# Two Chains on a Charged Surface: An Antibody Against a Bacterial Acetyltransferase

## How the starting design sits

The target is dTDP-3-amino-3,6-dideoxy-alpha-D-galactopyranose 3-N-acetyltransferase, a bacterial enzyme that transfers an acetyl group onto a nucleotide-linked sugar. The binder is an antibody Fv, with a heavy chain (HC) and a light chain (LC). Poses and outcomes alike are computed, not measured: each binding prediction rests on how a model scores the interface. Residues are numbered sequentially along each chain, not by an antibody scheme.

Target sequence: MENFTTIGKKCKLETGSYITAYSVVEDYCFIAPNVTTTNDNYLGRTKERFKHFKGVTVRRGGRIGGGAVILPGLEIGRDAVVAAGAVVTKNVPPRQIWAGVPANYFRDTPEAQLLENQGWD

Starting design: VH: EVQLQQSGAELVRPGASVKLSCTASGFTSTDYSMHWVKQRPEQGLEWIGRILFVNLIARYAPKFQDKATITADTSSNTAYLQLSSLTSEDTAVYYCTRPRRGWLTTFGYWGQGTTLTVSS VL: DIQMTQTTSSLSASLGDRVTISCRASQDIYNELNWYQQKPDGTVKLLIYYTSNLQSGVPSRFSGSGSGTDYSLTISNLEQEDIATYFCQQGYSSPYTFGGGTKLEIK

Folding the sequences together gives this model.
Amino acid sequence: MENFTTIGKKCKLETGSYITAYSVVEDYCFIAPNVTTTNDNYLGRTKERFKHFKGVTVRRGGRIGGGAVILPGLEIGRDAVVAAGAVVTKNVPPRQIWAGVPANYFRDTPEAQLLENQGWD
Amino acid sequence: EVQLQQSGAELVRPGASVKLSCTASGFTSTDYSMHWVKQRPEQGLEWIGRILFVNLIARYAPKFQDKATITADTSSNTAYLQLSSLTSEDTAVYYCTRPRRGWLTTFGYWGQGTTLTVSS
Amino acid sequence: DIQMTQTTSSLSASLGDRVTISCRASQDIYNELNWYQQKPDGTVKLLIYYTSNLQSGVPSRFSGSGSGTDYSLTISNLEQEDIATYFCQQGYSSPYTFGGGTKLEIK
């Protein structure tokens, strides 16, 4: 976990996952192995990059598949799923599964999988 | 074309039960839910609950937990709302509604509404 | 429960006007705000979803905006067919609550 990053309750972060600084991971998120998040669109060039560092936000119940890459400043919506190996270049809406390179809508999150339907309260 | 057709108006006495129906047509998947919404004059719209067709599990708003029972018959693509121990507070129009594709909590399709009148 | 408040319950405007209807949530709903139109005959239809997306078949004179707790629906170039009651609804957390509605009349 990097500086200025918060991790919510009941999250599972698997081996090899890298959560950059300035990130927020809300409650009940699952981050599979080897997920990479980034916070620098300038890739280490120019001093301008210090004004634009942006972590990622994973909303409550967000799930990220193994080997996925999340570009700087993006939000993974509530109960959204990022498929394994996906490269996320835009915000992922709530309750959707996004897949591919670049990631795009694949299908709705199956309703039986929604956090509210797990009985964990 | 996607359509939701609801059963006709009901006039019932206090203390009785009633079962309202909503039949969906034009859908190609059972991955979606059916929701029920109550509208009383001057009280606005209230979400009652929903049922998932894939497993027939219903969930309710706390206010309706002891009043409403939602069931479904997947073979006829029909959902039901049963209301028990009717009082004047249950007099309302009841809508069935279904999410639009891609947005599970955005109600894209609405039935025409069923008027329930509870009168002694 | 997340309370949705539409402080204006009734609104009169002239044909051709621009009208803005406000909706406030009791907590952040992260843009999961939808708008519905209910005609006098009781017919309900979706207008705007996820704050600003226009539903297919809805005239482009309808638009939505907002973030956080504050959202609005704008109708430009008001027409006679826009006589209806407008409801906001949050889709963020169950129970999925509605605003009290804003009845629009043409004077």

The HC covers the helix around target Glu111 and reaches target Asn117. Its CDR-H3 runs along target Pro94, Arg95, Gln96 and Asp108, with HC Leu104 packed against several of these residues at once. The LC takes the neighboring ground: LC Glu32 pairs with target Arg95, LC Tyr92 lies on target Arg78, and LC Tyr96 reaches target Glu116. The surface is thus a patchwork of acids and arginines with a few greasy spots between them.

Each variant below is compared with the parent sequence, the best design so far.

## Facing the glutamates: HC Ser33 and LC Tyr96

The first variant carries S33R in CDR-H1 of the HC. In the parent sequence, Ser33 hydrogen-bonds to target Glu111 through both its side chain and its backbone. Arginine brings length and a positive charge to an acidic spot. The substitution is predicted to diminish binding, so the parent sequence stays as it is. HC Arg33 does form salt bridges with target Glu111 and Glu116, but HC Leu104 loses its packing on Asp108 and Glu111, and HC Thr105 loses its packing on Arg95. A likely reason is that the larger side chain disturbs its neighbors.

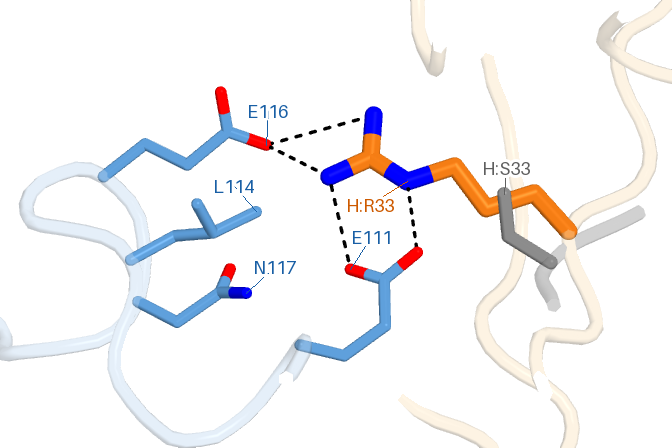
HC S33R near target Glu111, Leu114, Glu116 and Asn117, with the old side chain in gray, the new one in orange and the target's residues in blue. Here and below, any dashes link polar atoms that lie close in one sampled model; the text follows the consensus of the predictions, so the two can differ.

The next variant tests Y96A in CDR-L3 of the LC. Tyr96 hydrogen-bonds to target Glu116, and alanine cuts the side chain back to a stub. This is predicted to destabilize the complex severely, and the parent sequence is kept. The model no longer settles on a reliable placement, so there are no new contacts to read. The loss probably reflects alanine's lack of any polar group to offer Glu116.

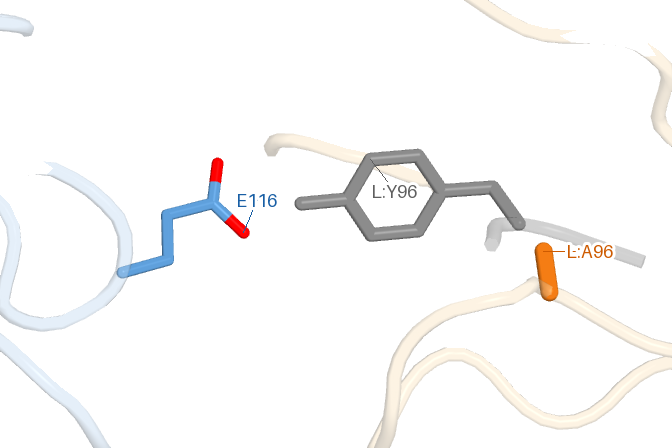
LC Y96A beside target Glu116.

## Across both chains: the helix and the proline-arginine strip

Here four substitutions arrive together: D31H, L52Y and R59S in the HC, and Y50R in the LC. HC Asp31 forms a salt bridge with target Arg107, HC Leu52 packs on target Glu111, and LC Tyr50 packs on target Pro94. HC Arg59 makes only slight contact with target Glu116, Asn117 and Gly119. The combination is predicted to destabilize the complex by a wide margin, and it is dropped. With no dependable pose, the damage can't be assigned to any one substitution, though D31H does remove an acid that faces an arginine.

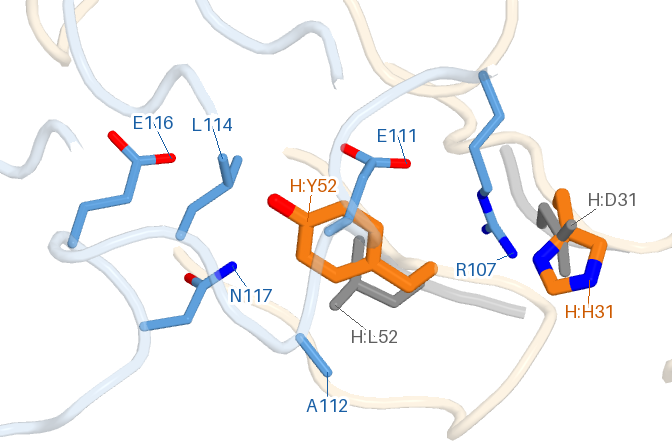
HC L52Y and D31H, laid onto the earlier design's pose, with target Arg107, Glu111, Ala112, Leu114, Glu116 and Asn117.

Another set of four follows: R59L, W103L and L104Q in the HC, with E32I in the LC. HC Trp103 packs on target Pro93 and Pro94, while HC Leu104 packs on Arg95, Asp108, Glu111 and Leu114. LC Glu32 packs on Pro94 and pairs with Arg95, and HC Arg59 is again a marginal contact. Binding is predicted to diminish drastically, and the parent sequence stands. The model offers no trustworthy arrangement for the new side chains. E32I gives up a negative charge opposite an arginine, which may contribute, but the four effects can't be separated.

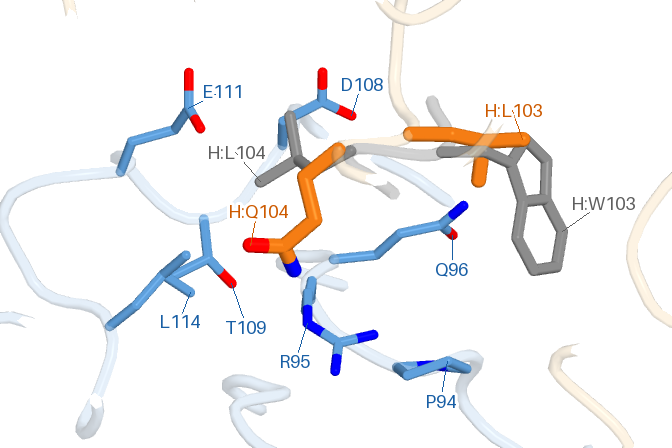
HC L104Q and W103L, laid onto the earlier design's pose, with target Pro94, Arg95, Gln96, Asp108, Thr109, Glu111 and Leu114.

HC Leu52 now changes alone, to histidine. In CDR-H2 of the parent sequence, this leucine packs on target Glu111. L52H is predicted to destabilize the complex strongly, and it isn't carried forward. The binding pose becomes too uncertain to interpret. Histidine is more polar than leucine, so poorer greasy packing is a plausible cause.

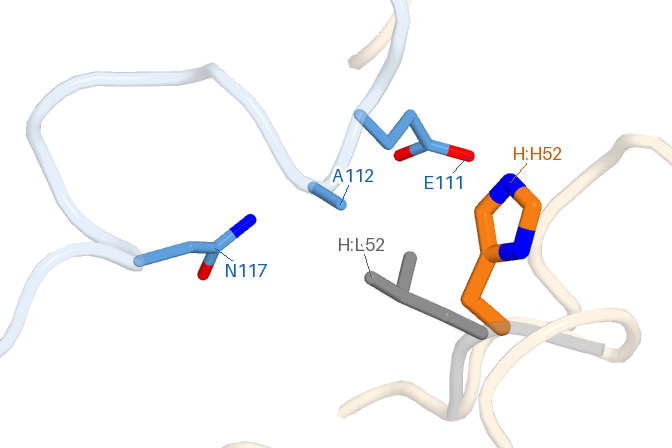
HC L52H, laid onto the earlier design's pose, with target Glu111, Ala112 and Asn117.

## CDR-L3 over Arg78, and the HC tyrosine beside it in sequence to Ser33

Y92H in the LC swaps one aromatic side chain for a smaller one. Tyr92 packs on target Arg78 and hydrogen-bonds to it through its side chain and backbone, with a further backbone hydrogen bond to target Arg95. The variant is predicted to boost binding, and LC His92 joins the parent sequence. His92 still packs on Arg78 and keeps the backbone bond to Arg95, but the hydrogen bonds to Arg78 are absent from this pose. The listed contacts don't explain the gain.

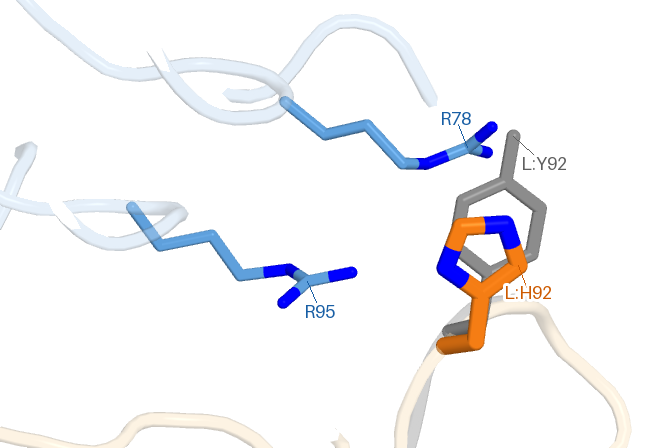
LC Y92H with target Arg78 and Arg95.

In CDR-H1, Y32S trims a large aromatic residue of the HC to a small polar one. Tyr32 only grazes target Asp108 and Glu111. The predicted effect on binding is essentially nil, and the parent sequence is unchanged. Ser32 has just a faint contact with Glu111. A residue that contributes little contact has little to lose, which fits the flat result.

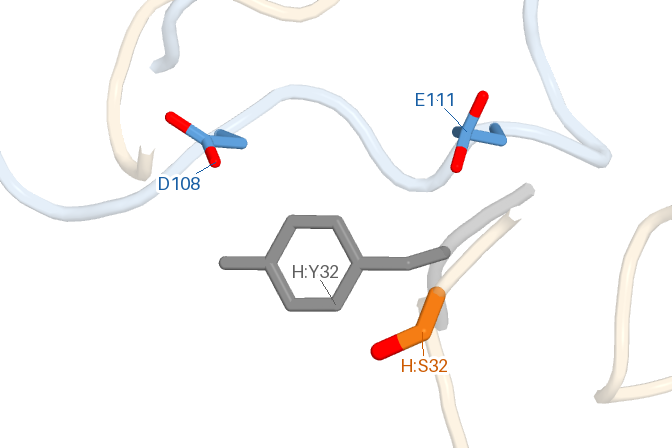
HC Y32S with target Asp108 and Glu111.

Y96P returns to the LC position that hydrogen-bonds to target Glu116, this time with a compact, nonpolar ring. It is predicted to destabilize the complex greatly, so Tyr96 remains. Once more the model can't place the binder with confidence. Like alanine, proline has no polar side chain for the glutamate, and that shared lack is the simplest inference.

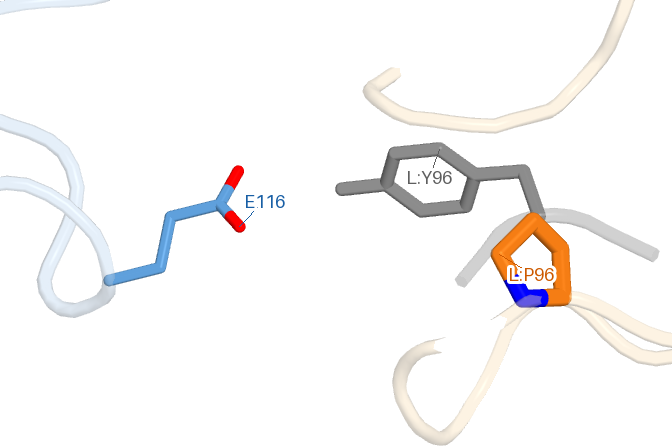
LC Y96P beside target Glu116.

## The CDR-H3 tip and the HC acid-facing loops

W103Y replaces the largest aromatic side chain at the tip of CDR-H3 in the HC. Trp103 now packs on target Pro93 alone. The smaller, more polar tyrosine is predicted to stabilize the complex, and it enters the parent sequence. Tyr103 gives up the proline packing and only lightly touches target Gln96 and Asp108. The contacts at this position therefore don't account for the improvement.

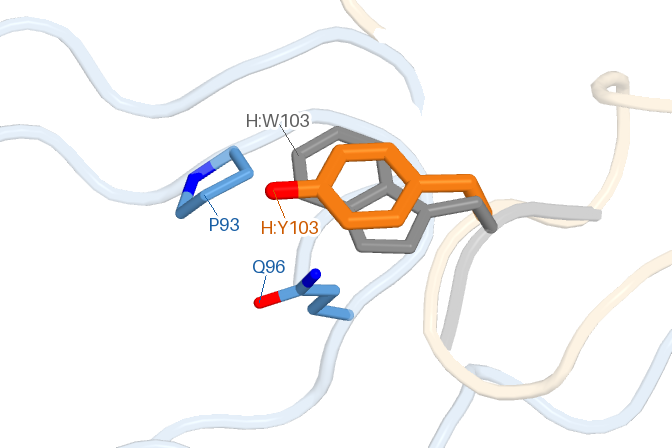
HC W103Y with target Pro93 and Gln96.

The following variant combines D31P, S33D and R59K in the HC with G91H in the LC. In the current parent pose, HC Asp31 has only a weak contact with target Glu111, whereas HC Ser33 keeps its side-chain and backbone hydrogen bonds there. The HC Arg59 side chain hydrogen-bonds to the backbone of target Glu116, and the LC Gly91 backbone bonds to target Arg95. Together the substitutions are predicted to diminish binding very heavily, and none is kept. No convincing pose emerges. S33D sets an acid against Glu111, a probable source of repulsion, but its share of the loss is unknown.

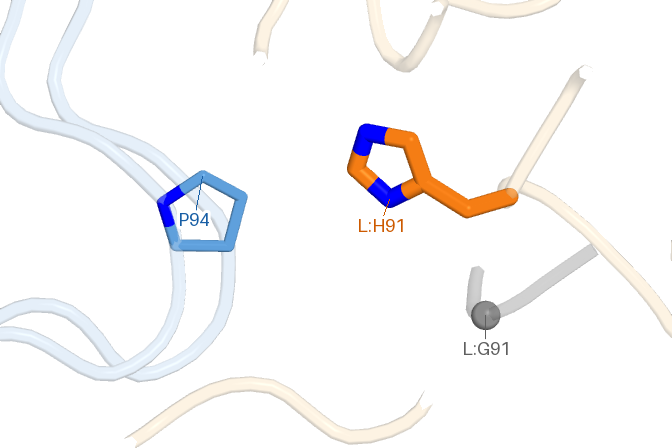
LC G91H with target Pro94.

Y32I tests the HC CDR-H1 tyrosine again. In this parent sequence, Tyr32 hydrogen-bonds to target Asp108, a contact not seen when serine was tried. The substitution is predicted to destabilize the complex, and Tyr32 is retained. Ile32 merely brushes Glu111. LC Ser94 gains a hydrogen bond to target Glu116, but HC Arg50 loses a salt bridge with that glutamate and HC Arg101 loses its packing on target Tyr105. Isoleucine's nonpolar side chain can't replace the bond to Asp108, which likely matters here.

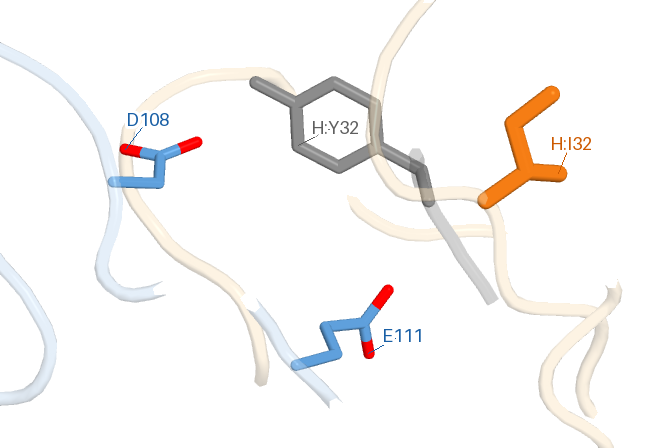
HC Y32I with target Asp108 and Glu111.

Next come D31H, L52M and L104R in the HC, alongside Y96F in the LC. HC Asp31 remains a slight contact with target Glu111, and HC Leu52 packs on Glu111 and Ala112. HC Leu104 still spans target Arg95, Asp108, Glu111 and Leu114, and LC Tyr96 bonds to Glu116. The set is predicted to destabilize the complex profoundly, and the parent sequence holds. The new contacts can't be read with any confidence. Y96F removes the polar group that faces Glu116, a possible factor among four changes.

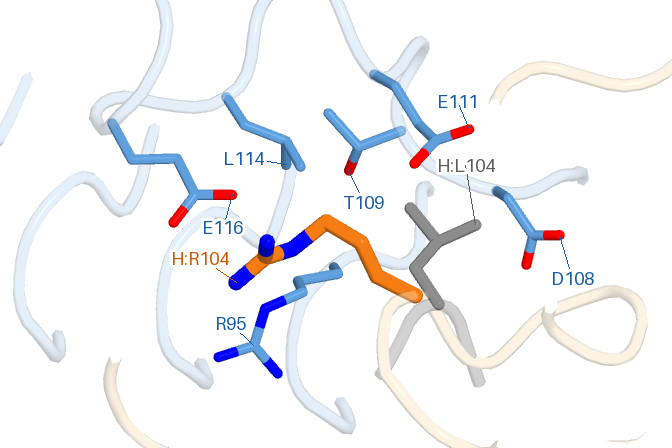
HC L104R, laid onto the earlier design's pose, with target Arg95, Asp108, Thr109, Glu111, Leu114 and Glu116.

## The loop glycines: HC Gly102 and LC Gly91

This variant joins R59E, R101H and G102K in the HC to S94N in the LC. HC Arg59 bonds to the backbone of target Glu116, HC Arg101 packs on target Tyr105, and the HC Gly102 backbone hydrogen-bonds to target Gln96 and Asp108. LC Ser94 has only passing contact with Glu116. Binding is predicted to fall sharply, and all four substitutions are set aside. The modelled placement is unreliable. R59E puts a negative charge near a glutamate, which may hurt, but the combination hides each separate effect.

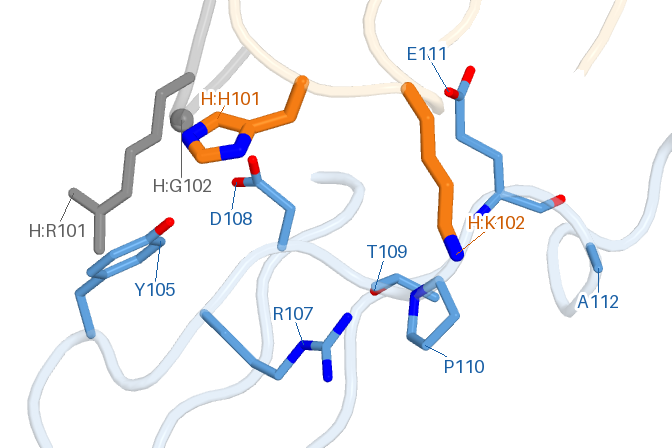
HC G102K and R101H, laid onto the earlier design's pose, with target Tyr105, Arg107, Asp108, Thr109, Pro110, Glu111 and Ala112.

S33G, R59H and G102P in the HC are then paired with S94R in the LC. The same parent contacts are at stake: HC Ser33 with Glu111, HC Arg59 with the Glu116 backbone, and the HC Gly102 backbone with Gln96 and Asp108. LC Ser94 is still marginal. The variant is predicted to destabilize the complex dramatically and goes no further. It leaves no interpretable pose. S33G takes away the side chain that bonds to Glu111, one possible contributor among several.

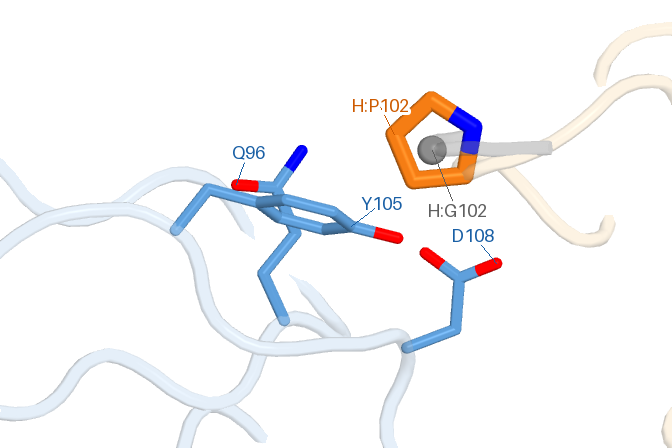
HC G102P, laid onto the earlier design's pose, with target Gln96, Tyr105 and Asp108.

G91S adds a small side chain in CDR-L3, at an LC glycine whose backbone hydrogen-bonds to target Arg95. The variant is predicted to diminish binding, and Gly91 stays. Ser91 only skims Arg95, without the backbone bond. Elsewhere, HC Tyr32 loses its bond to Asp108, HC Arg50 its salt bridge with Glu116, and HC Arg101 its packing on Tyr105. Even serine's modest bulk may be unwelcome at this spot.

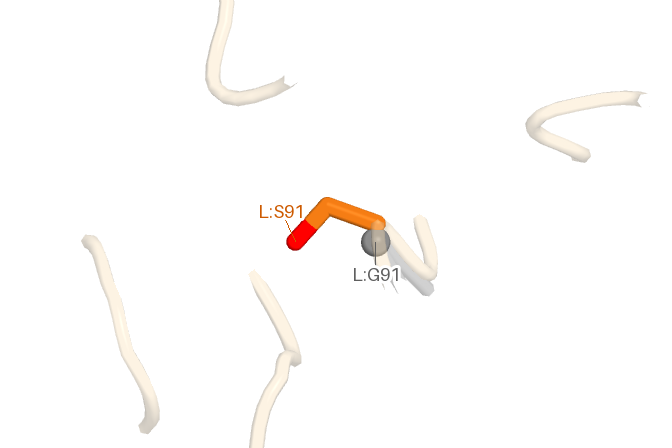
LC G91S, with no target residue close enough to be drawn.

## The LC edge and the HC center

Four substitutions now come together: L56G in the HC, and Y30S, H92V and Y96R in the LC. HC Leu56 has no steady target contact. LC Tyr30 packs on target Arg59, LC His92 packs on and hydrogen-bonds to Arg78 while its backbone bonds to Arg95, and LC Tyr96 bonds to Glu116. The combination is predicted to boost binding, and all four enter the parent sequence. LC Arg96 forms a salt bridge with Glu116, LC Ser30 hydrogen-bonds to Arg78, and LC Val92 retains only its packing on Arg78. LC Glu32 gains a salt bridge with Arg78, while HC Arg50 loses its own with Glu116. Opposite charges at LC position 96 offer a plausible reason, but the gain belongs to the set as a whole.

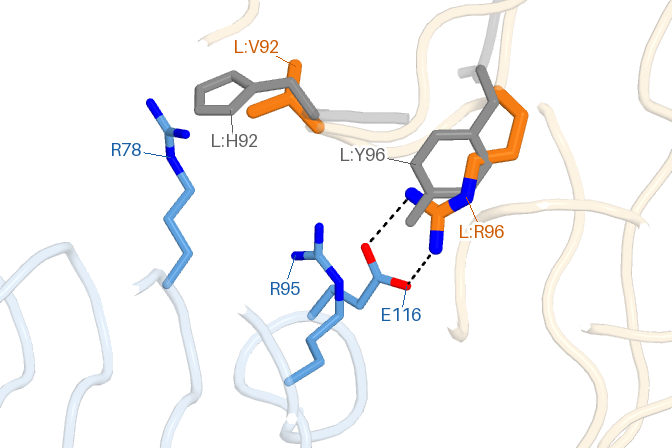
LC H92V and Y96R with target Arg78, Arg95 and Glu116.

S33R is tried again in the HC, now against this changed parent sequence. Ser33 still makes its side-chain and backbone hydrogen bonds to Glu111. This time the substitution is predicted to destabilize the complex by a large margin, and Ser33 is kept. Arg33 gains a salt bridge with Glu111, but HC Tyr32 loses its bond to Asp108, HC Arg50 its bond to Asn117, and HC Leu52 its packing on Ala112. As before, the added size probably disrupts the surrounding contacts.

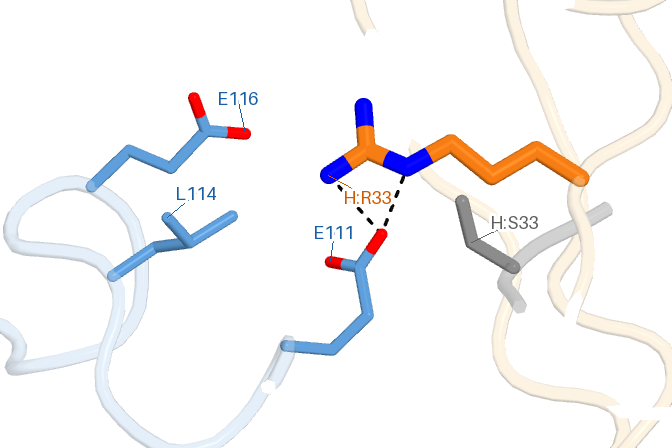
HC S33R with target Glu111, Leu114 and Glu116.

## What this target wants from a binder

The best design overall is the parent sequence that includes L56G, Y30S, H92V and Y96R, together with the earlier W103Y. It is predicted to bind far more strongly than the starting design, with a confidently modelled interface.

Final design: VH: EVQLQQSGAELVRPGASVKLSCTASGFTSTDYSMHWVKQRPEQGLEWIGRILFVNGIARYAPKFQDKATITADTSSNTAYLQLSSLTSEDTAVYYCTRPRRGYLTTFGYWGQGTTLTVSS VL: DIQMTQTTSSLSASLGDRVTISCRASQDISNELNWYQQKPDGTVKLLIYYTSNLQSGVPSRFSGSGSGTDYSLTISNLEQEDIATYFCQQGVSSPRTFGGGTKLEIK

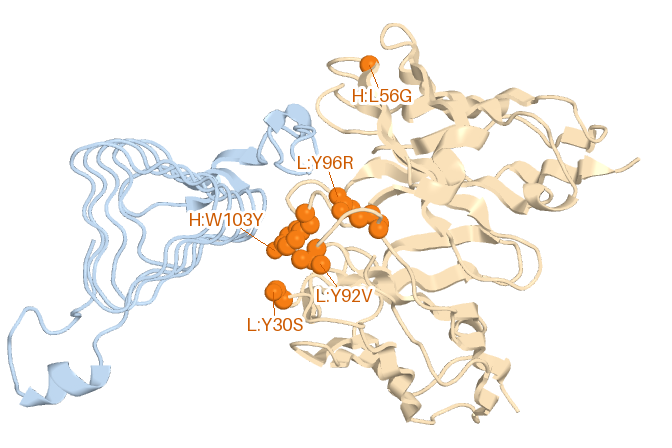
The whole final complex, with the target in pale blue, the binder in pale orange and the side chains that differ from the start as orange spheres.

On the HC, the predictions favor a small, polar serine at position 33, bonded to target Glu111. Arginine fares worse there in both solo tests, despite its salt bridges, so matching charge isn't enough when neighboring contacts suffer. Leucine is favored at 52, where histidine alone is costly. Leu104 also appears worth keeping for its broad packing, although its replacements were tested only in groups. At 103, tyrosine is preferred to tryptophan, for reasons the contacts don't reveal. Tyr32 is most useful when it bonds to Asp108.

On the LC, position 96 needs a side chain that can engage Glu116. Tyrosine does so, and arginine does so in the best design; alanine and proline each fail alone in the predictions. Glu32 suits the arginines at 78 and 95, though its replacement was never isolated. Position 92 accepts histidine, and valine as part of a successful set, so a large aromatic isn't required over Arg78.

Glycine is favored at LC 91, where even serine carries a predicted cost. Gly102 in the HC also bonds through its backbone and is best left alone, with the caution that its substitutions came only in combinations. The same caution covers HC Asp31 and Arg59. Overall, the predictions favor opposite charges at the LC edge, compact polar and greasy contacts at the HC center, and little added bulk where the backbone does the bonding.